# Substitutions in an antibody Fv against a bacterial DNA polymerase beta domain-containing protein

The target, a bacterial DNA polymerase beta domain-containing protein: MQEREVQQHLKTITDTIVREFQPEKIILFGSWAWGTPGPDSDVDLFVIKETTQSTRGVARDIDGALWGRRVPLDILVYTPTGVKRRLDRGDFFVRDVIQKGKVLYERS

The starting Fv, with heavy and light chains each numbered sequentially: VH: EVQLVESGGGLIQPGGSLRLSCAASGFNISEDYMSWVRQAPGKGLEWVSVIAYNGETYYADSVKGRFTISRDNSKNTLYLQMSSLRAEDTAVYYCARIEFRKFDYWGQGTMVTVSS VL: DIQMTQSPFTLSASVGDRVTITCRASQSDGDLLNWYQQKPGKAPKLLIYAVNKLQSGVPSRFSGSESGTDFTLTISSLQPEDFATYYCQQHDGTTITFGQGTKVEIK

Folding the sequences together gives this model.
């Protein structure tokens, strides 16, 4: 899939997530954000959402709401507190997402 | 096609030093996390070390202070400098690429035997 | 550090059987768990990432699931080529941890 097509799908996907889940932030990470994507590379989304539900359950709900999407997606969900906890523990993968990721949406 | 080829293994006495190499092709190691994972004969996988794209390094407690991960981006090659080797370090050493917490490509491994 | 306990250590099964391997993590904080297959004399191969997503080229008989801190790899109908050792793997902070492994033996 060409880069222009991915960007068009990303806007639609981002708008759907924002409308239906009201996240705090959506960050693109991985090869589409900072690497060399191939034609089969997944689009990696890091969604920060305040919730009392299981974050893996919310990720499944987001994935389900995007049924019939035209791009392969990987969806990760963290609460703001979960992000802080990971960063306080020195989690360099979460740090990379926050520092190098491309912010697609941020509330106010 | 992504390939990782380890070399430099062999027999060494306790207290000795050895440098392992991992030649990468099909991607630039400067853009990814690169890691060493080892496996003692008949045992499970044990993470050893990782080097980030920005040069930061992390080590398992069992090897801190004795092993140094490094790379030469111009040669697209990852290294593991091992010193103060112990019998417990005897293992097959794998080079692997990490894409966001997952080891998606592995080399064939190179055997290090530490024995008197 | 996250501790992961993999069970069983060894299992024997026949071709066609449903096989289930469990990995229990000491914490479940939205973290990702991956599964690898290793055949004798070969390097490990990524099977499943992010708990339940199949790596490209992996047959659909493999699946992953979770419940709390328990993560499960399932082979719905065991094939002769599935004789191997399976490892779970997780990342926490500055450390990366593998389970002890489960050897699947075909009767």
């Amino acid at each position: 899939m060409q880069e222009r097509e991915v960007q068009q799908h990303l806007k639609t996907i981002t708008d759907t997530i924002v409308r239906e889940f009201q996240p705090e932030k959506i960050i693109l990470f991985g090869s589409w954000a900072w690497g060399t994507p191939g034609p089969d590379s997944d689009v990696d989304l890091f969604v920060i959402k305040e919730t009392t539900q299981s974050t893996r359950g919310v990720a499944r709900d987001i994935d389900g709401a995007l049924w019939g999407r035209r791009v392969p997606l990987d969806i990760l969900v963290y609460t703001p507190t979960g992000v802080k906890r990971r960063l306080d523990r020195g989690d360099f993968f979460v740090r990379d997402v926050i520092q190098k990721g491309k912010v697609l949406y941020e509330r106010s | 096609e992504v390939q990782l080829v380890e070399s430099g293994g062999g027999l060494i006495q306790p207290g000795g030093s050895l440098r392992l190499s991992c030649a990468a092709s099909g991607f630039n190691i400067s853009e990814d996390y690169m890691s060493w994972v080892r496996q003692a004969p008949g045992k499970g996988l044990e993470w050893v070390s990782v080097i980030a794209y920005n040069g930061e390094t992390y080590y398992a407690d069992s090897v801190k202070g004795r092993f140094t991960i490094s790379r030469d981006n111009s040669k697209n090659t990852l290294y593991l400098q091992m010193s103060s080797l112990r019998a417990e370090d005897t293992a097959v050493y794998y080079c692997a690429r990490i894409e966001f917490r997952k080891f998606d490509y592995w080399g064939q491994g190179t055997m290090v035997t530490v024995s008197s | 550090d996250i501790q992961m306990t993999q069970s069983p250590f060894t299992l024997s099964a026949s071709v066609g059987d449903r096989v289930t391997i469990t990995c229990r993590a000491s914490q479940s904080d939205g973290d990702l768990l991956n599964w690898y297959q290793q055949k004798p004399g070969k390097a490990p191969k990524l099977l499943i990432y992010a708990v339940n997503k199949l790596q490209s080229g992996v047959p659909s008989r493999f699946s992953g699931s979770e419940s709390g801190t328990d993560f499960t790899l399932t082979i719905s109908s065991l094939q002769p080529e599935d004789f191997a050792t399976y490892y779970c793997q997780q990342h926490d902070g500055t450390t990366i941890t593998f389970g002890q492994g489960t050897k699947v033996e075909i009767k």

All structures and binding effects here are model predictions, and experiments might show something different.

1. Light Asp29, in CDR-L1, rests against the target's Arg85 and forms a salt bridge with it. Suppose light D29T is swapped into the starting design. Is that an upgrade for binding? Prediction: no, a large downgrade. The model cannot place the variant with confidence, so its contacts are unknown. Threonine is uncharged, and losing the attraction to Arg85 is a plausible cause. The starting design remains the running best.

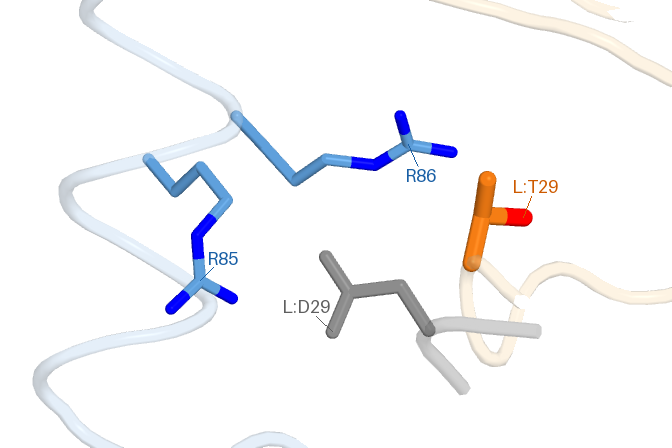
Light D29T near target Arg85 and Arg86, with the old side chain in gray, the new one in orange and target residues in blue. These views use one predicted model apiece and draw its polar contacts as dashes; the text counts only contacts that most of the models share.

2. Does light D29Q, at the same aspartate paired with the target's Arg85, do anything to binding? Prediction: yes, it weakens it, and the substitution is dropped. The pose is again uncertain. Glutamine can form hydrogen bonds but is neutral like threonine, so both rounds suggest that polarity alone does not replace the negative charge.

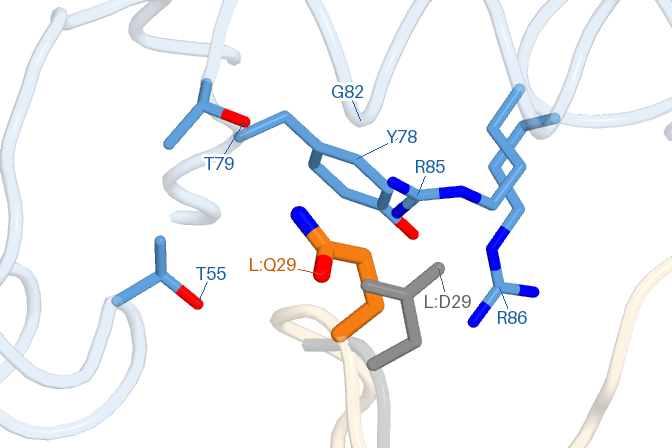
Light D29Q among target Tyr78, Arg85 and Arg86.

3. Light Gly93, in CDR-L3, only grazes the target's Arg86 and the stretch from Arg89 to Phe92. With light G93P, would the binder hold on more firmly? Prediction: no, far less firmly, so glycine stays. No reliable pose emerges. Proline restricts the backbone and lacks an amide hydrogen, and either property could disturb a loop lying this close to the target.

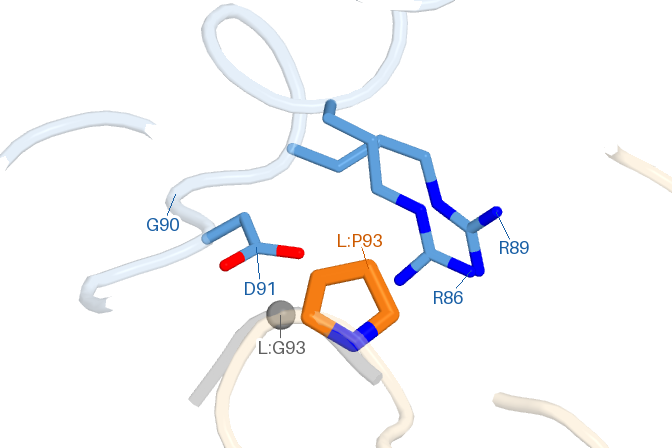
Light G93P beside target Arg86, Arg89, Gly90 and Asp91.

4. Next door, light Asp92 forms a salt bridge with the target's Arg89. Would swapping in light D92T be an upgrade? Prediction: no, a downgrade, and the running best is unchanged. There is no trustworthy structure to inspect, but the likely cost is another acid removed from an arginine-rich surface.

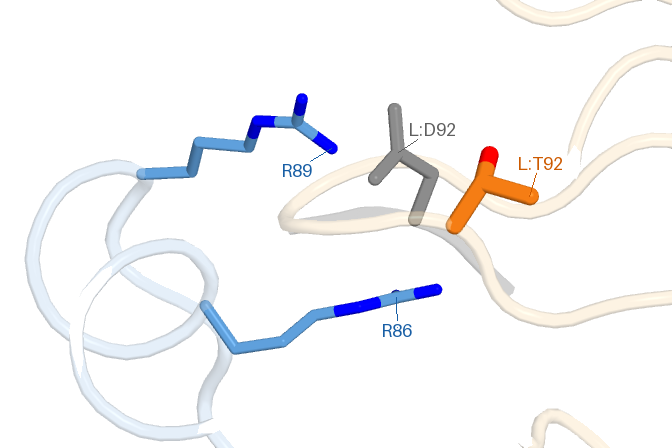
Light D92T near target Arg86 and Arg89.

5. Return to light Gly93 and its faint contact with the target's loop around Gly90. Does light G93D affect binding at all? Prediction: yes, it weakens it, and glycine is kept. The model settles on no convincing pose. Aspartate might be repelled by the target's Asp91, but since proline also fares badly, the simpler inference is that this position needs glycine's small size or backbone freedom.

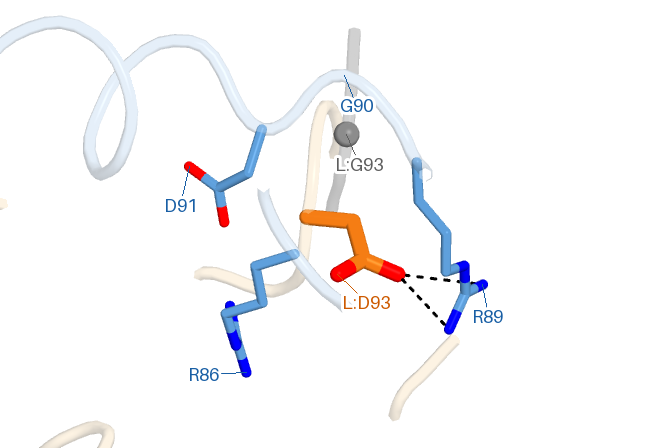
Light G93D beside target Arg86, Arg89, Gly90 and Asp91.

6. Heavy Tyr53, in CDR-H2, hydrogen-bonds to the target's Asp96 and lies against both Asp96 and Lys100. Would heavy Y53V give a firmer hold? Prediction: yes, firmer, and this becomes the running best. Valine hardly reaches either residue, but contacts shift elsewhere. Heavy Glu31 bonds to the backbone of target Thr36, and light Leu32 meets target Arg56. Light Asp29 gains a backbone hydrogen bond to target Arg86, while light Asp31 and His91 lose their backbone bonds to the target. Removing the bulky ring may let the whole Fv settle more comfortably.

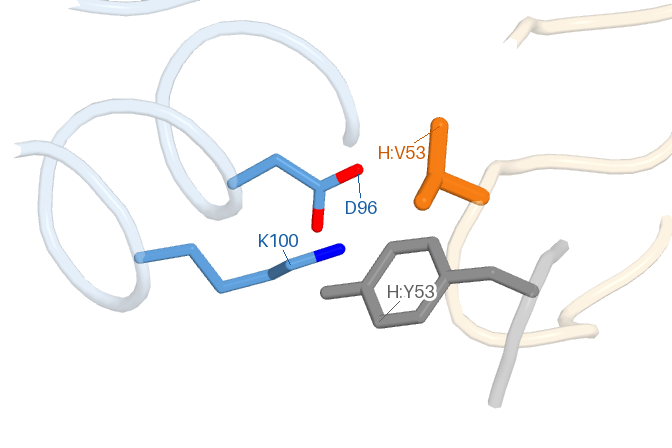
Heavy Y53V near target Asp96 and Lys100.

7. Heavy Tyr58, in CDR-H2, leans on the target's Phe92, while heavy Phe100, in CDR-H3, nestles against target Phe29, Asp74, Leu76 and Phe93. Suppose heavy Y58D/F100H goes in. Is that an upgrade? Prediction: no, a downgrade, and neither is kept. Asp58 still touches Phe92, but His100 trades the old packing for a hydrogen bond to target Asp44. Heavy Tyr33 also loses its bond to target Asp96. Polar groups probably suit these largely hydrophobic spots poorly, though the round cannot separate the two substitutions.

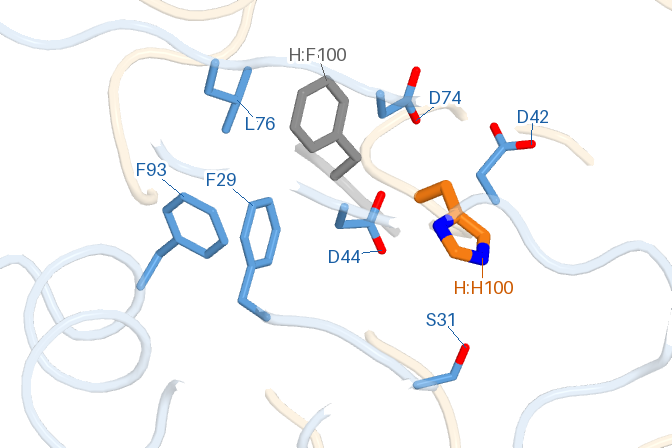
Heavy F100H among target Phe29, Asp44, Asp74, Leu76 and Phe93.

8. Light Leu32, in CDR-L1, sits against the target's Arg56 and Leu76. Does light L32Y do anything to binding? Prediction: not really, it is neutral, and leucine stays. Tyrosine touches the same residues, and heavy Tyr33 picks up packing against target Asp96. The site seems to have room for a ring without rewarding it.

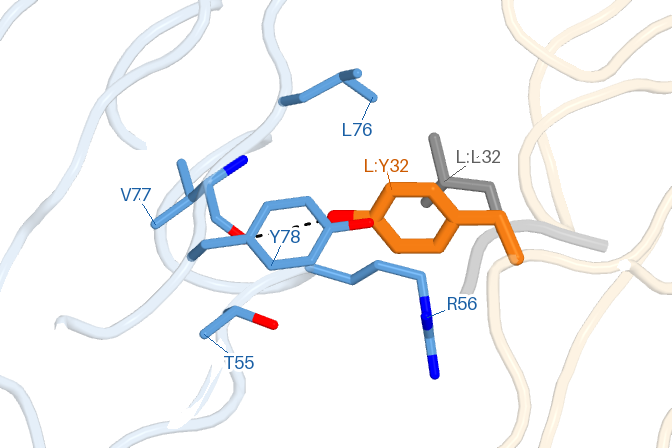
Light L32Y near target Arg56, Leu76 and Tyr78.

9. Heavy Tyr33, in CDR-H1, contacts the target's Phe92 and Phe93 and hydrogen-bonds to its Asp96. With heavy Y33L, would the binder grip more firmly? Prediction: yes, more firmly, and Leu33 joins Val53 in the running best. Leucine keeps only the Phe92 contact, and light Asp31 loses a hydrogen bond to target Tyr78. However, heavy Val53 now packs against target Trp34 and forms a backbone hydrogen bond with Asp96, while heavy Glu31 forms one with Trp34. As in round 6, a smaller side chain appears to let the neighboring loops approach the target.

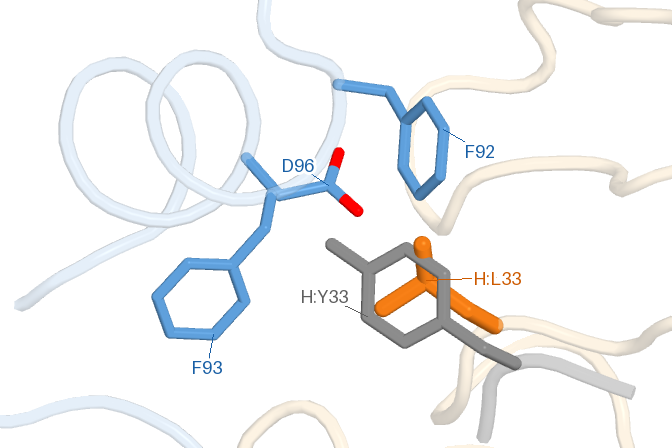
Heavy Y33L near target Phe92, Phe93 and Asp96.

10. Heavy Tyr58 now hydrogen-bonds to the target's Arg95 as well as touching Phe92, and heavy Phe100 lies against target Phe29, Asp44, Asp74, Ile75 and Leu76. Would heavy Y58F/F100R be an upgrade? Prediction: no, a large downgrade, and the pair is discarded. Phe58 keeps the packing but has no hydroxyl for Arg95. Arg100 touches Asp44 and forms a salt bridge with target Asp42, leaving the hydrophobic residues behind. Salt bridges to target Asp91 and Arg89 disappear elsewhere. The lost packing is a likely culprit, although neither substitution is tested alone.

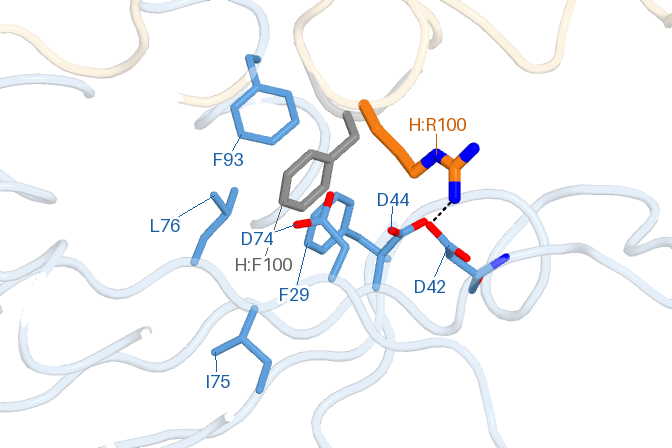
Heavy F100R among target Phe29, Asp42, Asp44, Asp74 and Leu76.

11. Consider heavy Phe100 by itself, on the same patch around the target's Phe29, Ile75 and Leu76. Does heavy F100L change binding? Prediction: yes, it weakens it, so phenylalanine is retained. Leucine touches most of the same residues, exchanging Ile75 for target Phe93, but light Tyr49 loses its packing and hydrogen bond with target Asp74. Being hydrophobic seems insufficient here, and the broad, flat ring may fill the site better.

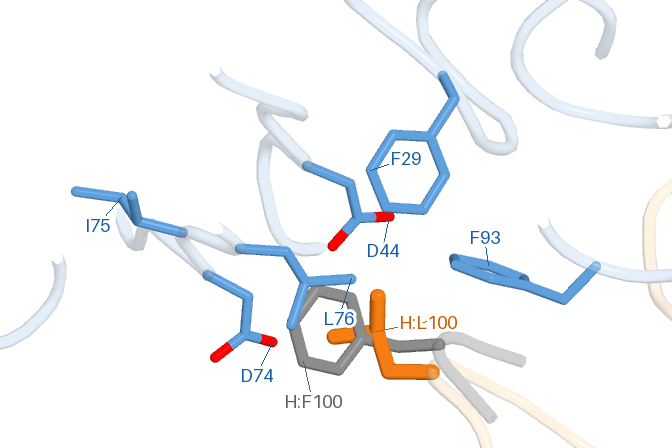
Heavy F100L among target Phe29, Asp74, Ile75, Leu76 and Phe93.

12. Heavy Arg101, in CDR-H3, hydrogen-bonds to the target's Tyr78, packs against Phe93, forms a salt bridge with Asp91 and sits near the like-charged Arg86. Would heavy R101K make the hold firmer? Prediction: yes, firmer, and it is carried forward. Lysine keeps the Tyr78 and Phe93 contacts, losing both the salt bridge and the close approach to Arg86. Heavy Tyr58 also gives up its bond to target Arg95. Eased repulsion, or simply the better fit of a slimmer side chain, may outweigh those losses.

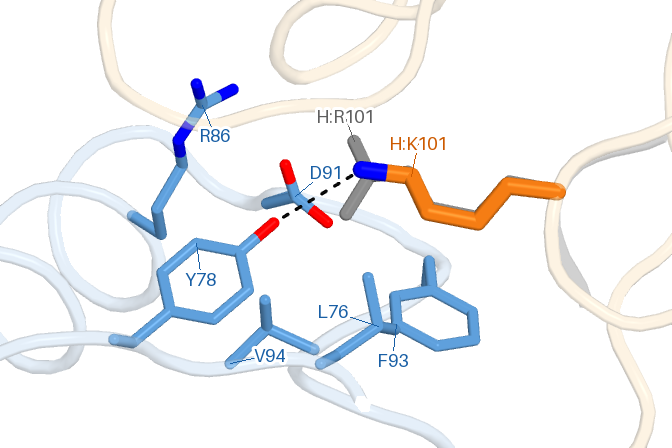
Heavy R101K among target Tyr78, Arg86, Asp91 and Phe93.

13. Heavy Glu31, in CDR-H1, lies along the target's Gly35 and Thr36, with hydrogen bonds to Trp34 and to Thr36's backbone and side chain. Suppose heavy E31D is swapped in. Is that an upgrade? Prediction: no, more of a wash, and glutamate stays. The shorter aspartate loses the packing and side-chain bond with Thr36 but keeps the other contacts, which may be the ones that matter.

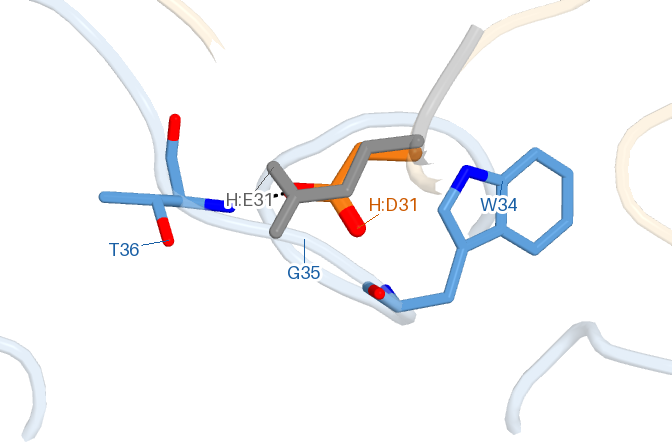
Heavy E31D beside target Trp34, Gly35 and Thr36.

14. Heavy Tyr58 still rests on the target's Phe92. Does heavy Y58S do anything to binding? Prediction: yes, it weakens it, and the running best stands. Serine remains in contact and heavy Ala52 also reaches Phe92, but light Ile96 loses its packing there. Heavy Glu99 ends up near the like-charged target Asp74. A small polar group probably covers Phe92 less well than a ring does, which also fits round 7.

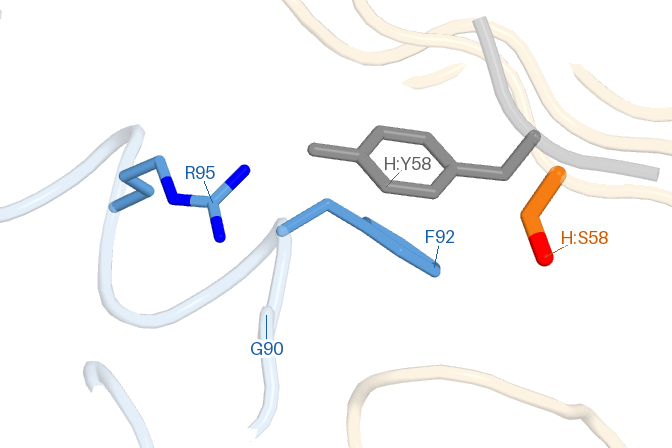
Heavy Y58S near target Gly90, Phe92 and Arg95.

15. Heavy Asn28, in CDR-H1, just brushes the target's Thr36. With heavy N28Y, would the binder hold on more firmly? Prediction: no, about as firmly as before, so it is not adopted. Tyrosine does pack against Thr36, but a contact at the rim may bury too little surface to count.

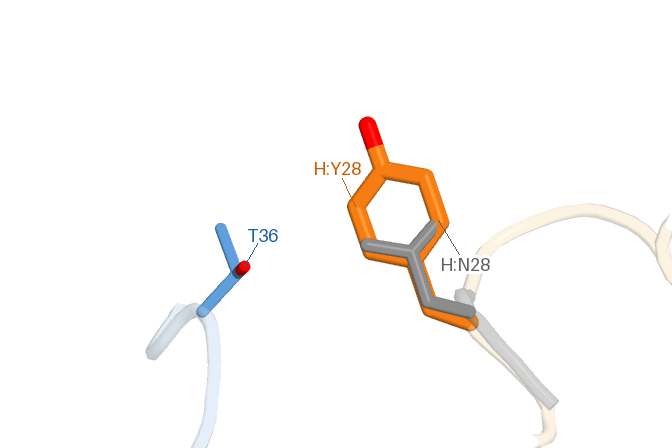
Heavy N28Y near target Thr36.

16. Heavy Glu99, in CDR-H3, sits near the like-charged target Asp44, and light Gly30, in CDR-L1, scarcely meets the target's Thr55 and Arg56. Would heavy E99R/light G30D be an upgrade? Prediction: yes, an upgrade, and both enter the running best. Arg99 makes no lasting contact, Asp30 forms a backbone hydrogen bond with Arg56, and light His91 gains packing against target Phe93. Removing an acid from an acidic neighborhood and adding one to a basic neighborhood could each help, but their shares are unknown.

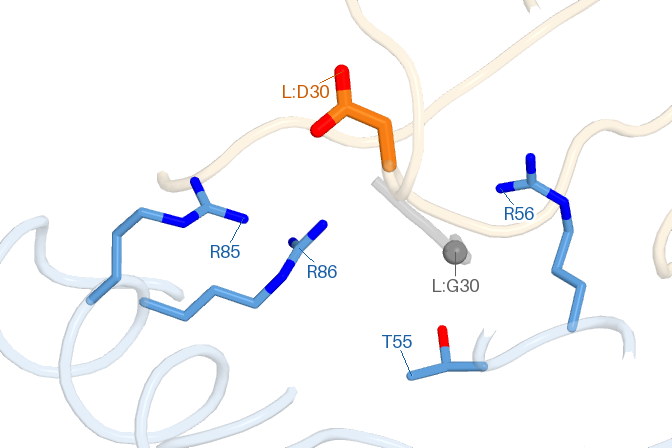
Light G30D near target Thr55, Arg56, Arg85 and Arg86.

The overall best carries heavy Y33L/Y53V/E99R/R101K and light G30D. It is predicted to bind far better than the starting design, and its interface is modelled with confidence.

Its sequence: VH: EVQLVESGGGLIQPGGSLRLSCAASGFNISEDLMSWVRQAPGKGLEWVSVIAVNGETYYADSVKGRFTISRDNSKNTLYLQMSSLRAEDTAVYYCARIRFKKFDYWGQGTMVTVSS VL: DIQMTQSPFTLSASVGDRVTITCRASQSDDDLLNWYQQKPGKAPKLLIYAVNKLQSGVPSRFSGSESGTDFTLTISSLQPEDFATYYCQQHDGTTITFGQGTKVEIK

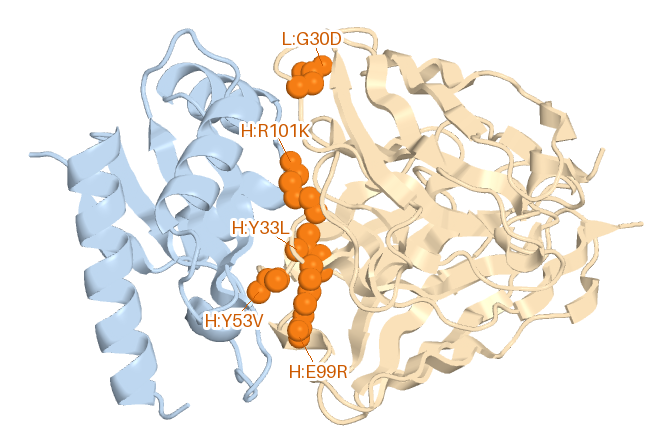
The final complex, with the target in pale blue, the binder in pale orange and side chains that differ from the start as orange spheres.

What does this target want from a binder? The predictions favor hydrophobic cover in two places. Heavy Phe100 fills the patch around target Phe29, Ile75 and Leu76, and every variant replacing it fares worse. Target Phe92 is surrounded by heavy Leu33, Val50 and Tyr58 and light His91 and Ile96, with the ring at heavy 58 worth keeping. Compact aliphatic residues are preferred to tyrosine at heavy 33 and 53, where they seem to let the loops reach target Trp34 and Asp96. At heavy 101, lysine is preferred to arginine beside target Tyr78 and Phe93, although it is close to Arg86 again in the final model.

The predictions also favor an acidic light chain facing the target's arginines. Light Asp30 bonds to Arg56 through the backbone, Asp31 pairs with Arg86, and framework Glu66 pairs with Arg56 and Arg60. Light Asp29 and Asp92 are worth preserving on the evidence of the early rounds, though neither holds a steady contact in the final model. Target Asp74 is met by light Tyr49 and Lys53, and an acid at heavy 99 may be unwelcome nearby. Light 93 does best as glycine, whose backbone ends up hydrogen-bonded to that of target Phe92.

Extra bulk at light 32 or heavy 28 brings no predicted gain. The predictions advise against neutralizing the light-chain aspartates tested, replacing light Gly93, or trading aromatic packing for a new polar contact.